# Shaping a nanobody against a DUF424 protein

Our target is a DUF424 domain-containing protein from the archaeal family Sulfolobaceae.

Target sequence, possibly a single domain: MKVSLNIIRREGYVFVNICEPELIGKTFKEGEVNLVINKEFYEGQEVSLDYAFSLLDEANVVSIVGNKIIEEAVKRGFLKEEGVISIQGVKFAQIYNM

Starting nanobody: EVQLVESGGGLVKPGGSLRLSCAASGFTFSDYIMAWFRQAPGKEREFVSAINHGGGTKYADSVKGRFTISRDNAKNSLYLQMNSLRAEDTAVYYCAAIELDYGGKITFYWGQGTLVTVSS

The predicted pose of the binder on its target:
């Protein structure tokens, strides 16, 4: 599958944002939680899922949006299910390599 | 408003130790990644160390084994224990708080800095 990969470097930190491309620009709300999938942070190069996952260890923080991406990340052991939130059926998680 | 105030800087001889503190206010301290950066004269600001919400830590290679970052969430305070100090550690040290929202927005908040001078 293809995913959107955006790599943001600020102050020596590397942030890797990974999103299913069809979700970019959408907002999901549940209670007081707003998941705004901002184009500035999530739109990037479309790459294979395997390539995006090869970068997880190089990032300081990874943000992941999308049910297919997160299900595979949990399956491969990059994420624990307890760290995943769901907002209107859309899964979001963050990985902190610190 | 987010406020970060560093203290504990000073003059120390090579091989010596200092402990830096950062007092934080204006945000829920336990929710933030906290970090130390430094800037030597004529150089770009560089990463020193960070500690996440769960206590996971990261260090620049140049300080590993000599510096220890810690946080006290009850006191809204961040610390940097600096041992075996070297002349190249001379810099203004900055406390930083890093906000990440659900949308992936990244915001850095900075203190004003505290000067550390390592000199004979």
């Amino acid at each position: 599958m293809k995913v959107s990969l955006n790599i943001i470097r600020r102050e020596g930190y590397v942030f890797v944002n990974i999103c299913e491309p069809e979700l970019i620009g959408k907002t999901f709300k549940e209670g007081e939680v707003n998941l705004v999938i901002n184009k500035e942070f999530y739109e990037g190069q479309e790459v294979s899922l395997d390539y995006a996952f090869s970068l997880l260890d190089e990032a300081n923080v990874v943000s992941i949006v999308g049910n297919k991406i997160i299900e595979e990340a949990v399956k491969r052991g990059f994420l624990k299910e307890e760290g995943v939130i769901s907002i209107q059926g859309v899964k979001f998680a963050q990985i902190y390599n610190m | 408003e987010v406020q970060l105030v560093e203290s504990g800087g000073g003059l120390v001889k090579p091989g010596g130790s200092l402990r830096l503190s950062c007092a934080a206010s204006g945000f829920t301290f336990s929710d933030y990644i906290m970090a130390w950066f430094r800037q030597a004269p004529g150089k770009e600001r560089e990463f020193v160390s960070a500690i996440n919400h769960g206590g996971g830590t990261k260090y620049a290679d140049s300080v590993k084994g000599r510096f220890t970052i810690s946080r006290d969430n009850a006191k809204n305070s961040l610390y940097l224990q600096m041992n075996s100090l070297r002349a190249e550690d001379t810099a203004v040290y900055y406390c930083a708080a890093i906000e990440l929202d659900y949308g992936g927005k990244i915001t850095f908040y900075w203190g004003q800095g505290t000067l550390v001078t390592v000199s004979s």

The site lies mostly on the target's strands and includes charged Arg10 and Glu11, aromatic Tyr13, Phe15, Phe41, Phe92 and Tyr96, and the terminal Met98. The nanobody meets it with its three CDR loops and part of its framework. Numbering is sequential along each chain. Every structure and binding effect here comes from computation, and none from measurement.

## Round 1

Problem: Binder Ile33 rests on target Tyr96 and Met98, Asn52 grazes that pair, and Leu100 lies against target Phe15 and Val61. Does Ile33→Val/Asn52→Arg/Leu100→Asn help or harm binding?

Solution: It harms predicted binding, and the start remains our working design. No reliable complex emerges. A polar amide may suit Leu100's greasy seat poorly, but the edits are not separated here.

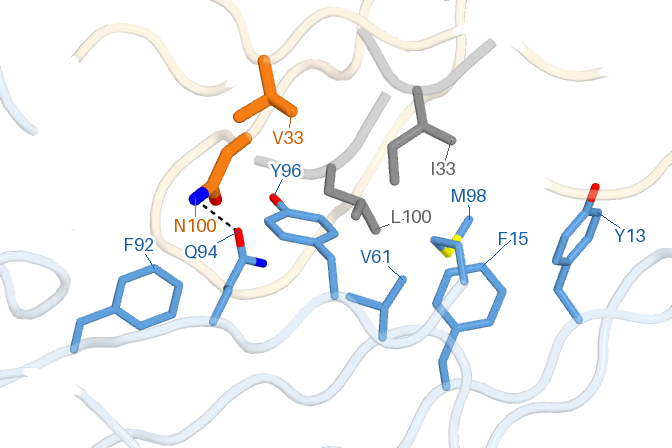
Leu100→Asn and Ile33→Val near target Phe15, Val61, Tyr96 and Met98, with old side chains gray, new ones orange and target residues blue. Throughout, dashed lines are the polar contacts of just the one model drawn; the text goes by what most predictions agree on, which may be fewer bonds.

## Round 2

Problem: Binder Ala50 just reaches target Tyr13 and Met98. Leu100 and Ile106 share target Phe15, with Ile106 also meeting Ile8 and Arg10. If we make Ala50→Trp/Leu100→Phe/Ile106→Thr, do we lose affinity?

Solution: Yes, predicted affinity falls, so we drop these edits. The binder cannot be placed with confidence; perhaps the two new rings crowd the interface.

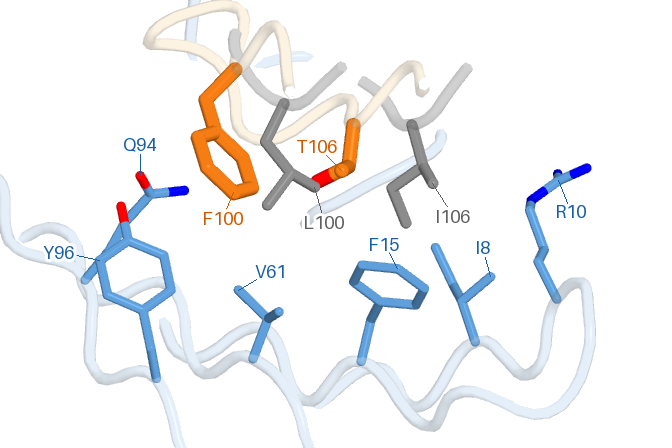
Leu100→Phe and Ile106→Thr near target Ile8, Arg10, Phe15 and Val61.

## Round 3

Problem: In CDR3, Tyr102 covers target Val33, Ile85 and Phe92. Does Tyr102→Ile make the binder less effective?

Solution: No, it is predicted to be about equally effective, and tyrosine stays. Isoleucine touches target Leu35 and Phe92, suggesting that this patch accepts other hydrophobic shapes.

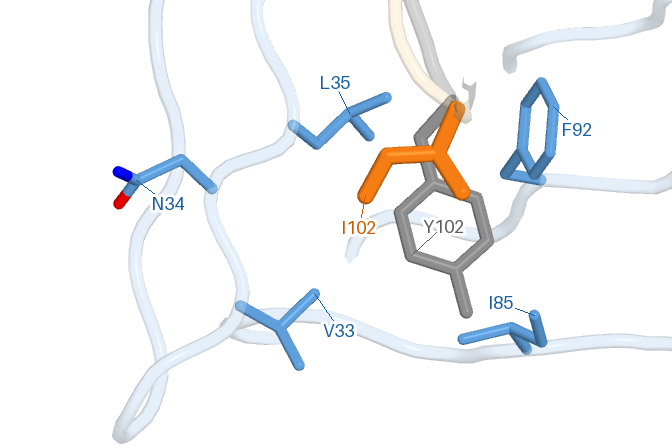
Tyr102→Ile beside target Val33, Leu35, Ile85 and Phe92.

## Round 4

Problem: Phe108, late in CDR3, leans on target Arg10, Glu11 and Phe15. Will Phe108→Arg let the binder engage more strongly?

Solution: No, less strongly in the prediction, so we discard it. There is no dependable structure to inspect, though repulsion from target Arg10 is plausible.

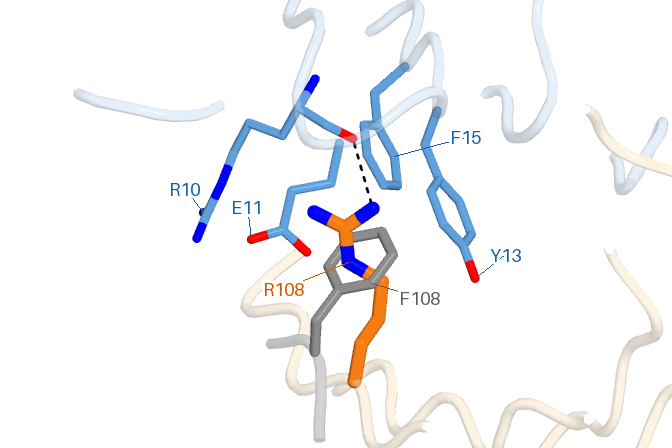
Phe108→Arg beside target Arg10, Glu11, Tyr13 and Phe15.

## Round 5

Problem: Binder Asn52 skims target Tyr96 and Met98, Glu99 has no steady partner, and Phe108 still adjoins target Arg10. Tell me whether Asn52→Arg/Glu99→Arg/Phe108→Glu helps or harms.

Solution: It helps predicted binding, and all three edits enter the working design. Glu108 forms a salt bridge with target Arg10 and a hydrogen bond to Tyr13. In CDR2, Arg52 lies on target Tyr96 and bonds to the Met98 backbone, while Arg99 finds no lasting contact. The new polar pairings probably contribute, though this round cannot divide the credit.

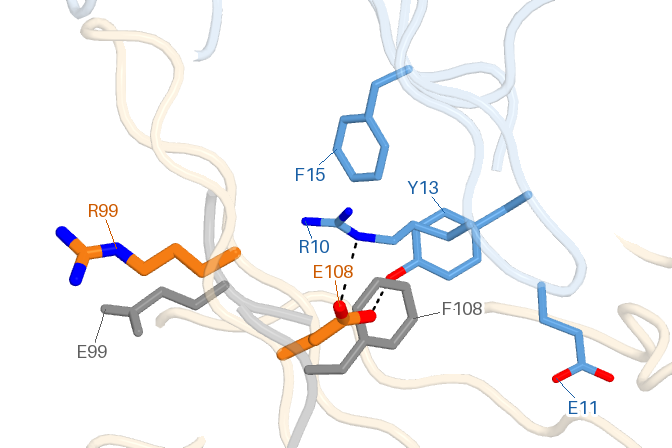
Phe108→Glu and Glu99→Arg with target Arg10, Glu11, Tyr13 and Phe15.

## Round 6

Problem: Binder Ile33 touches target Tyr96, Leu100 sits among target Phe15, Val61 and Gln94, and Ile106 meets target Ile8 and Phe15. Does Ile33→Tyr/Leu100→Tyr/Ile106→Trp cost us affinity?

Solution: Yes, computed affinity falls sharply, and we keep none of it. No convincing complex forms. Three large aromatics may be more than these occupied spaces can hold.

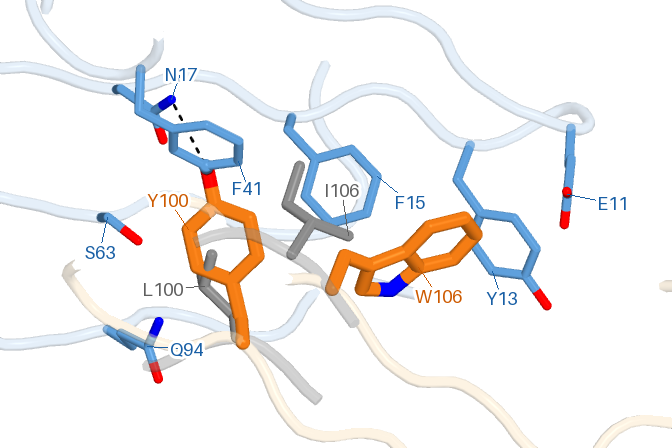
Leu100→Tyr and Ile106→Trp near target Tyr13, Phe15, Phe41 and Gln94.

## Round 7

Problem: Binder Ile33 contacts target Tyr96, and Tyr102 spans a patch including target Leu35, Ile85 and Phe92. The backbones of Tyr102 and Gly103 bond to target Tyr42 and Asn38, respectively. Does Ile33→Val/Tyr102→Leu/Gly103→Ser render the binder less effective?

Solution: No, modelled binding is about equal, and the working design stands. Valine keeps target Tyr96, leucine keeps only Phe92, and serine merely brushes the surface. The contacts do not explain why these losses cost so little.

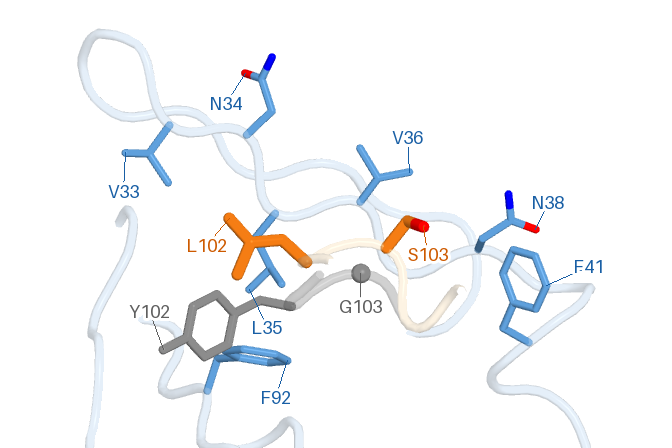
Tyr102→Leu and Gly103→Ser near target Leu35, Val36, Asn38 and Phe92.

## Round 8

Problem: Again binder Ile33 meets target Tyr96, Leu100 meets target Phe15, Val61 and Gln94, and Gly103 bonds to target Asn38. Will Ile33→Val/Leu100→Val/Gly103→Asn strengthen engagement?

Solution: Yes, predicted engagement is stronger, and we carry all three forward. Binder Val33 adds target Met98. Val100 touches target Phe15, Phe41 and Val61, its backbone now bonding to Tyr96 as well as Gln94. Asn103 bonds to the backbone of target Val36. The shorter side chain at 100 may let CDR3 settle closer, but no edit is isolated.

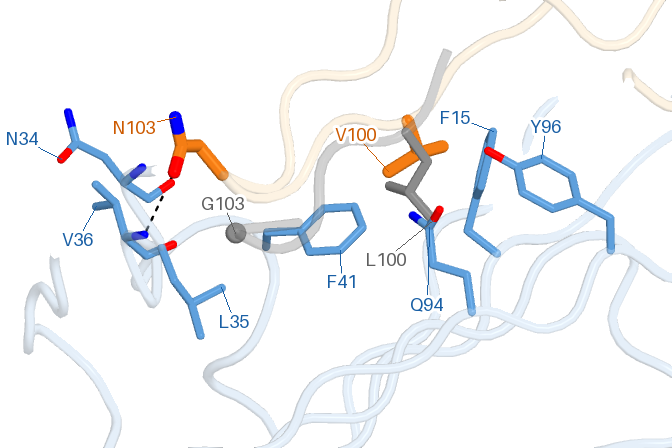
Leu100→Val and Gly103→Asn near target Phe15, Val36, Phe41, Gln94 and Tyr96.

## Round 9

Problem: Binder Glu108 pairs with target Arg10 and hydrogen-bonds to Tyr13. Does the reversal Glu108→Phe help or harm?

Solution: It greatly harms predicted binding, so glutamate stays. The ring touches target Glu11, Tyr13 and Phe15 but supplies neither polar link, and framework Arg45 loses contacts with target Glu11. This single edit argues that glutamate's pairing is worth more here than aromatic bulk.

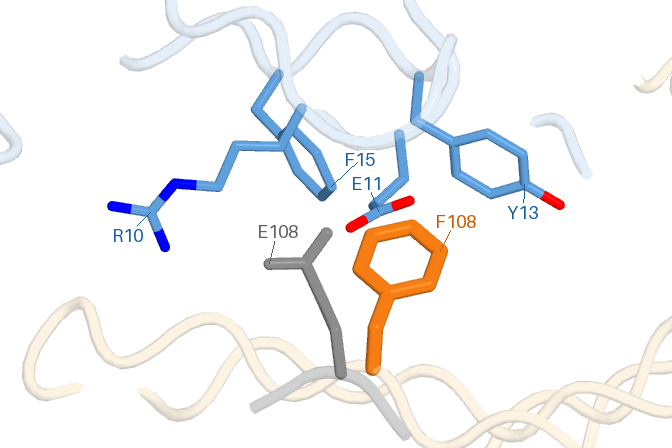
Glu108→Phe beside target Arg10, Glu11, Tyr13 and Phe15.

## Round 10

Problem: Gly104 in CDR3 scarcely reaches target Phe41. If we make Gly104→Val, do we lose affinity?

Solution: Yes, predicted affinity drops steeply, and we retain glycine. Valine reaches target Val36, Asn38, Phe41 and Tyr42, yet binder Asn103 loses its bond to Val36 and Arg52 its packing against target Tyr96. The loop probably needs glycine's small size or backbone freedom.

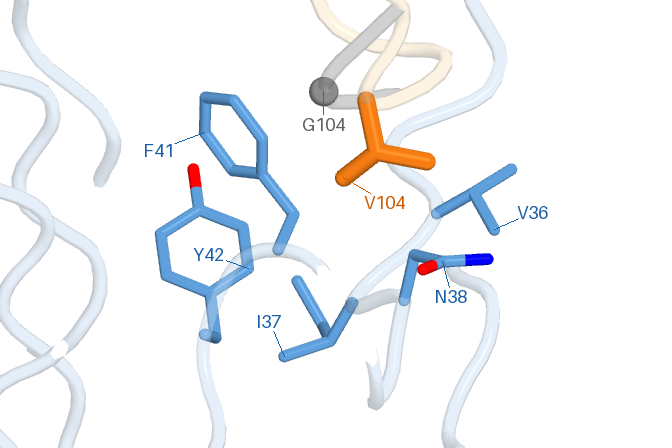
Gly104→Val among target Val36, Asn38, Phe41 and Tyr42.

## Round 11

Problem: Ile106 in CDR3 lies against target Ile8, Phe15 and Phe41. Does Ile106→Pro leave the binder less effective?

Solution: No, it is predicted to be far more effective, and proline joins the working design. It gives up target Ile8 but keeps both aromatic rings. The backbones of binder Tyr102 and Gly104 gain bonds to target Tyr42 and Asn17, and binder Ile98 reaches target Phe15. Proline restricts backbone rotation, so it may hold CDR3 in a shape that fits.

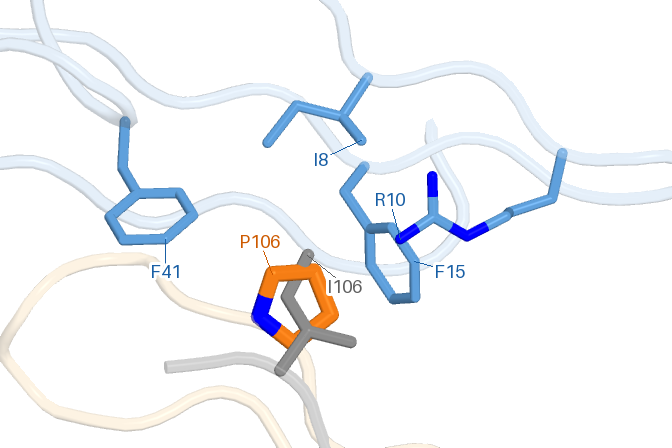
Ile106→Pro beside target Ile8, Arg10, Phe15 and Phe41.

## Round 12

Problem: Binder Tyr102 covers the patch around target Phe92, Asn103 touches target Val36, and Gly104 bonds to target Asn17. Will Tyr102→Gly/Asn103→Leu/Gly104→Asp give a stronger hold?

Solution: No, the expected hold is far weaker, and we reject the set. The binder's placement is uncertain. Stripping away the ring and replacing Gly104 are both plausible causes.

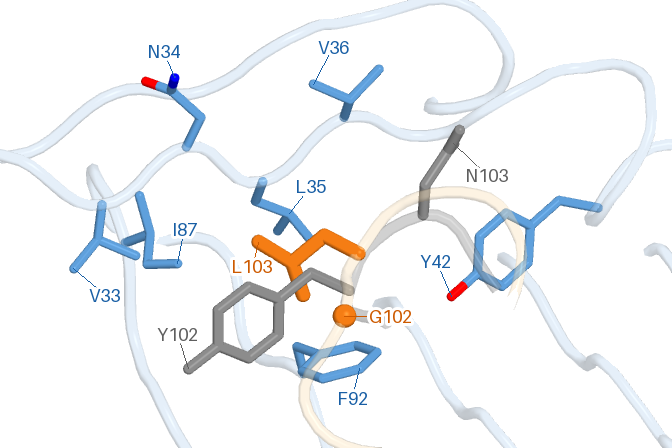
Tyr102→Gly and Asn103→Leu near target Val33, Leu35, Val36, Tyr42 and Phe92.

## Round 13

Problem: Binder Val100 nestles against target Phe15 and Val61, with backbone bonds to Gln94 and Tyr96. Tell me plainly: does Val100→Asn help or harm?

Solution: It harms computed binding severely, so valine stays. Asparagine keeps those contacts and even adds hydrogen bonds to target Asn17 and Ser63, although binder Glu108 loses packing against target Tyr13 and Phe15. The new bonds probably fail to repay the cost of taking an amide out of water.

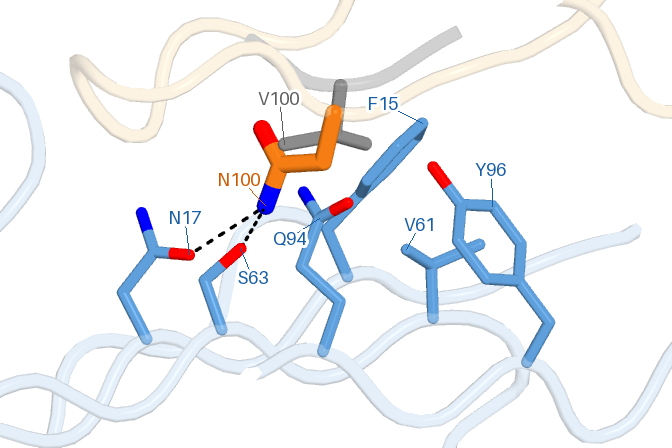
Val100→Asn among target Phe15, Asn17, Val61 and Ser63.

## Round 14

Problem: Binder Tyr102 occupies the target's Phe92 patch, Pro106 rests on target Phe15 and Phe41, and Glu108 pairs with target Arg10. With Tyr102→Asp/Pro106→Ile/Glu108→Lys, do we lose affinity?

Solution: Yes, the predicted loss is large, and nothing is adopted. No trustworthy arrangement appears. Each edit is suspect: one puts charge on a hydrophobic patch, one removes the proline, and one sets a positive charge beside target Arg10.

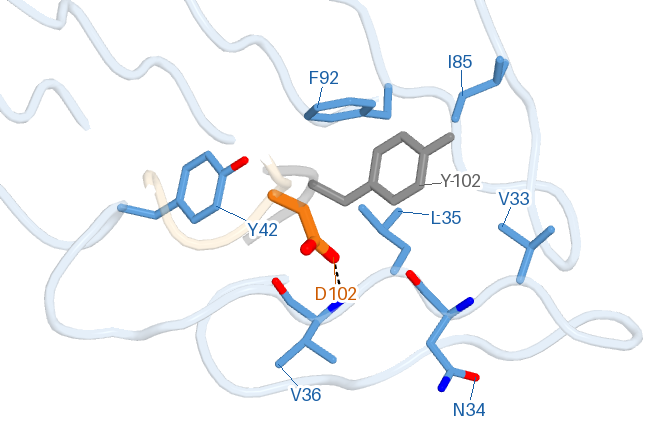
Tyr102→Asp beside target Val33, Leu35, Ile85 and Phe92.

## Round 15

Problem: Binder Val33 touches target Tyr96 and Met98, Arg99 grazes target Tyr96, and Glu108 holds target Arg10 and Tyr13. Does Val33→Thr/Arg99→Lys/Glu108→Val make the binder less effective?

Solution: Yes, far less effective as modelled, so the working design is unchanged. Threonine loses target Met98, and lysine remains peripheral. Val108 touches target Glu11, Tyr13 and Phe15 without glutamate's polar links. That echoes round 9, making position 108 the likeliest cause.

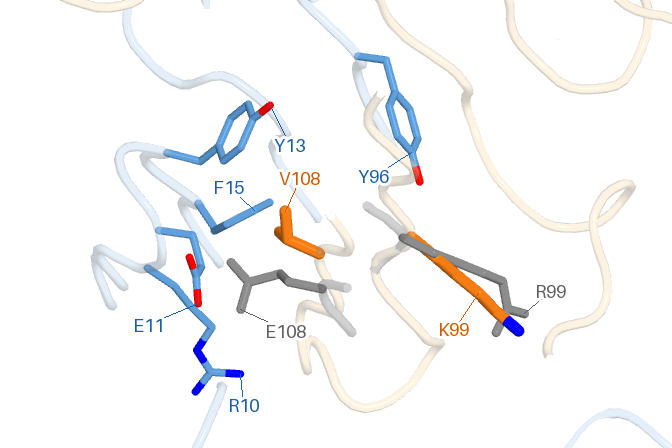
Glu108→Val and Arg99→Lys with target Arg10, Tyr13, Phe15 and Tyr96.

## Round 16

Problem: Binder Val100 still sits on target Phe15 and Val61. Will Val100→Ile, one carbon larger, engage the target more strongly?

Solution: No, predicted engagement weakens, and we keep valine. Isoleucine preserves the backbone bonds and contacts target Val61, Ser63 and Gln94, but leaves Phe15. This seat seems to select for size as well as hydrophobicity.

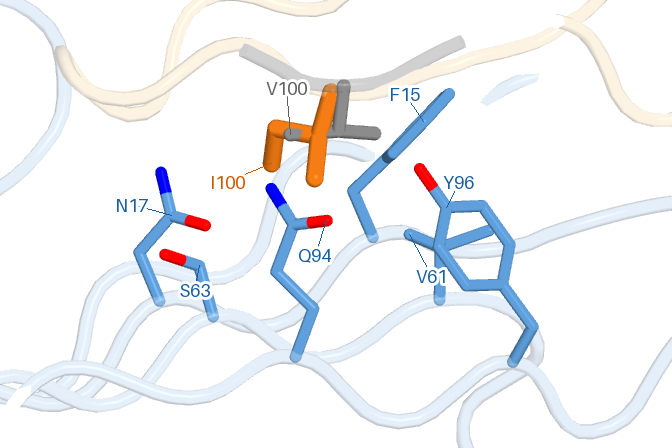
Val100→Ile among target Phe15, Val61, Ser63 and Gln94.

## Round 17

Problem: Binder Arg99 brushes target Tyr96, Asn103 meets target Val36, and Pro106 lies on target Phe15 and Phe41. Does Arg99→Thr/Asn103→Ile/Pro106→Leu help or harm?

Solution: It harms predicted binding badly, and we set it aside. There is no reliable structure to explain why, though round 11 points toward the loss of proline.

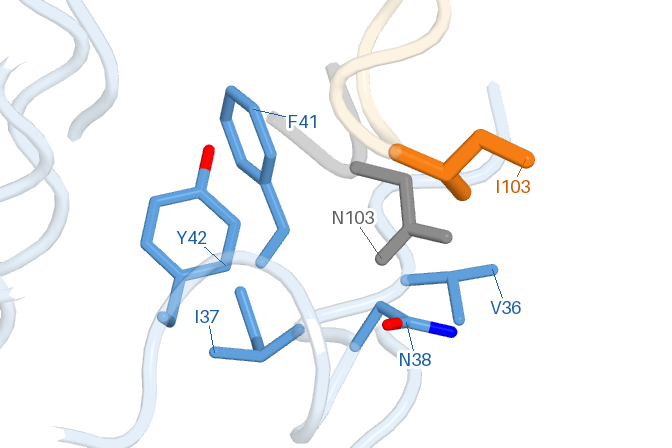
Asn103→Ile near target Val36, Asn38, Phe41 and Tyr42.

## What this target wants

The best design is the one reached in round 11, carrying Ile33→Val/Asn52→Arg/Glu99→Arg/Leu100→Val/Gly103→Asn/Ile106→Pro/Phe108→Glu. Its predicted binding is far better than the start's, and its interface is modelled with confidence.

Final sequence: EVQLVESGGGLVKPGGSLRLSCAASGFTFSDYVMAWFRQAPGKEREFVSAIRHGGGTKYADSVKGRFTISRDNAKNSLYLQMNSLRAEDTAVYYCAAIRVDYNGKPTEYWGQGTLVTVSS

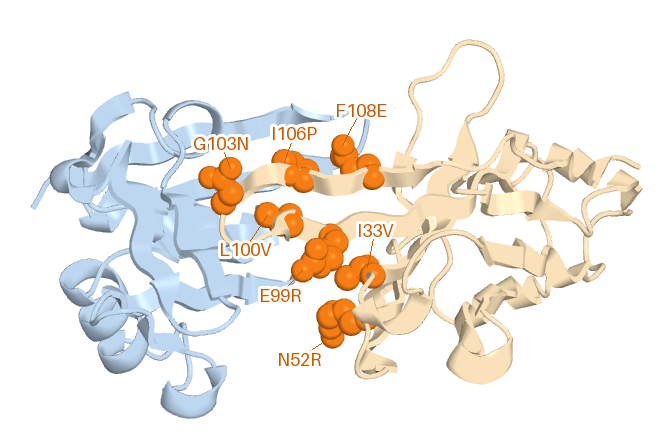
The whole final complex, with the target pale blue, the binder pale orange and side chains that differ from the start as orange spheres.

The predictions favor an interface carried by CDR3, and single edits support four binder positions best. Position 100 prefers a small hydrophobic valine against target Phe15 and Val61. Position 104 prefers glycine, and 106 prefers proline against target Phe15 and Phe41. Position 108 prefers glutamate, paired with target Arg10 and Tyr13.

Binder position 102 is more forgiving, with tyrosine or a sizeable aliphatic side chain covering target Phe92. Binder Val33 and Arg52 meet target Tyr96 and Met98, and Asn103 meets target Val36, but their individual value, like that of Arg99, is untested. Framework residues add support around target Glu11, Tyr13 and Met98.

The predictions argue against a polar or bulkier residue at 100, a side chain at 104, giving up proline at 106, and a positive or hydrophobic residue at 108. More tentatively, they disfavor glycine or an acid at 102. Extra contacts alone are a poor guide, since both Val104 and Asn100 add them while predicted binding falls sharply.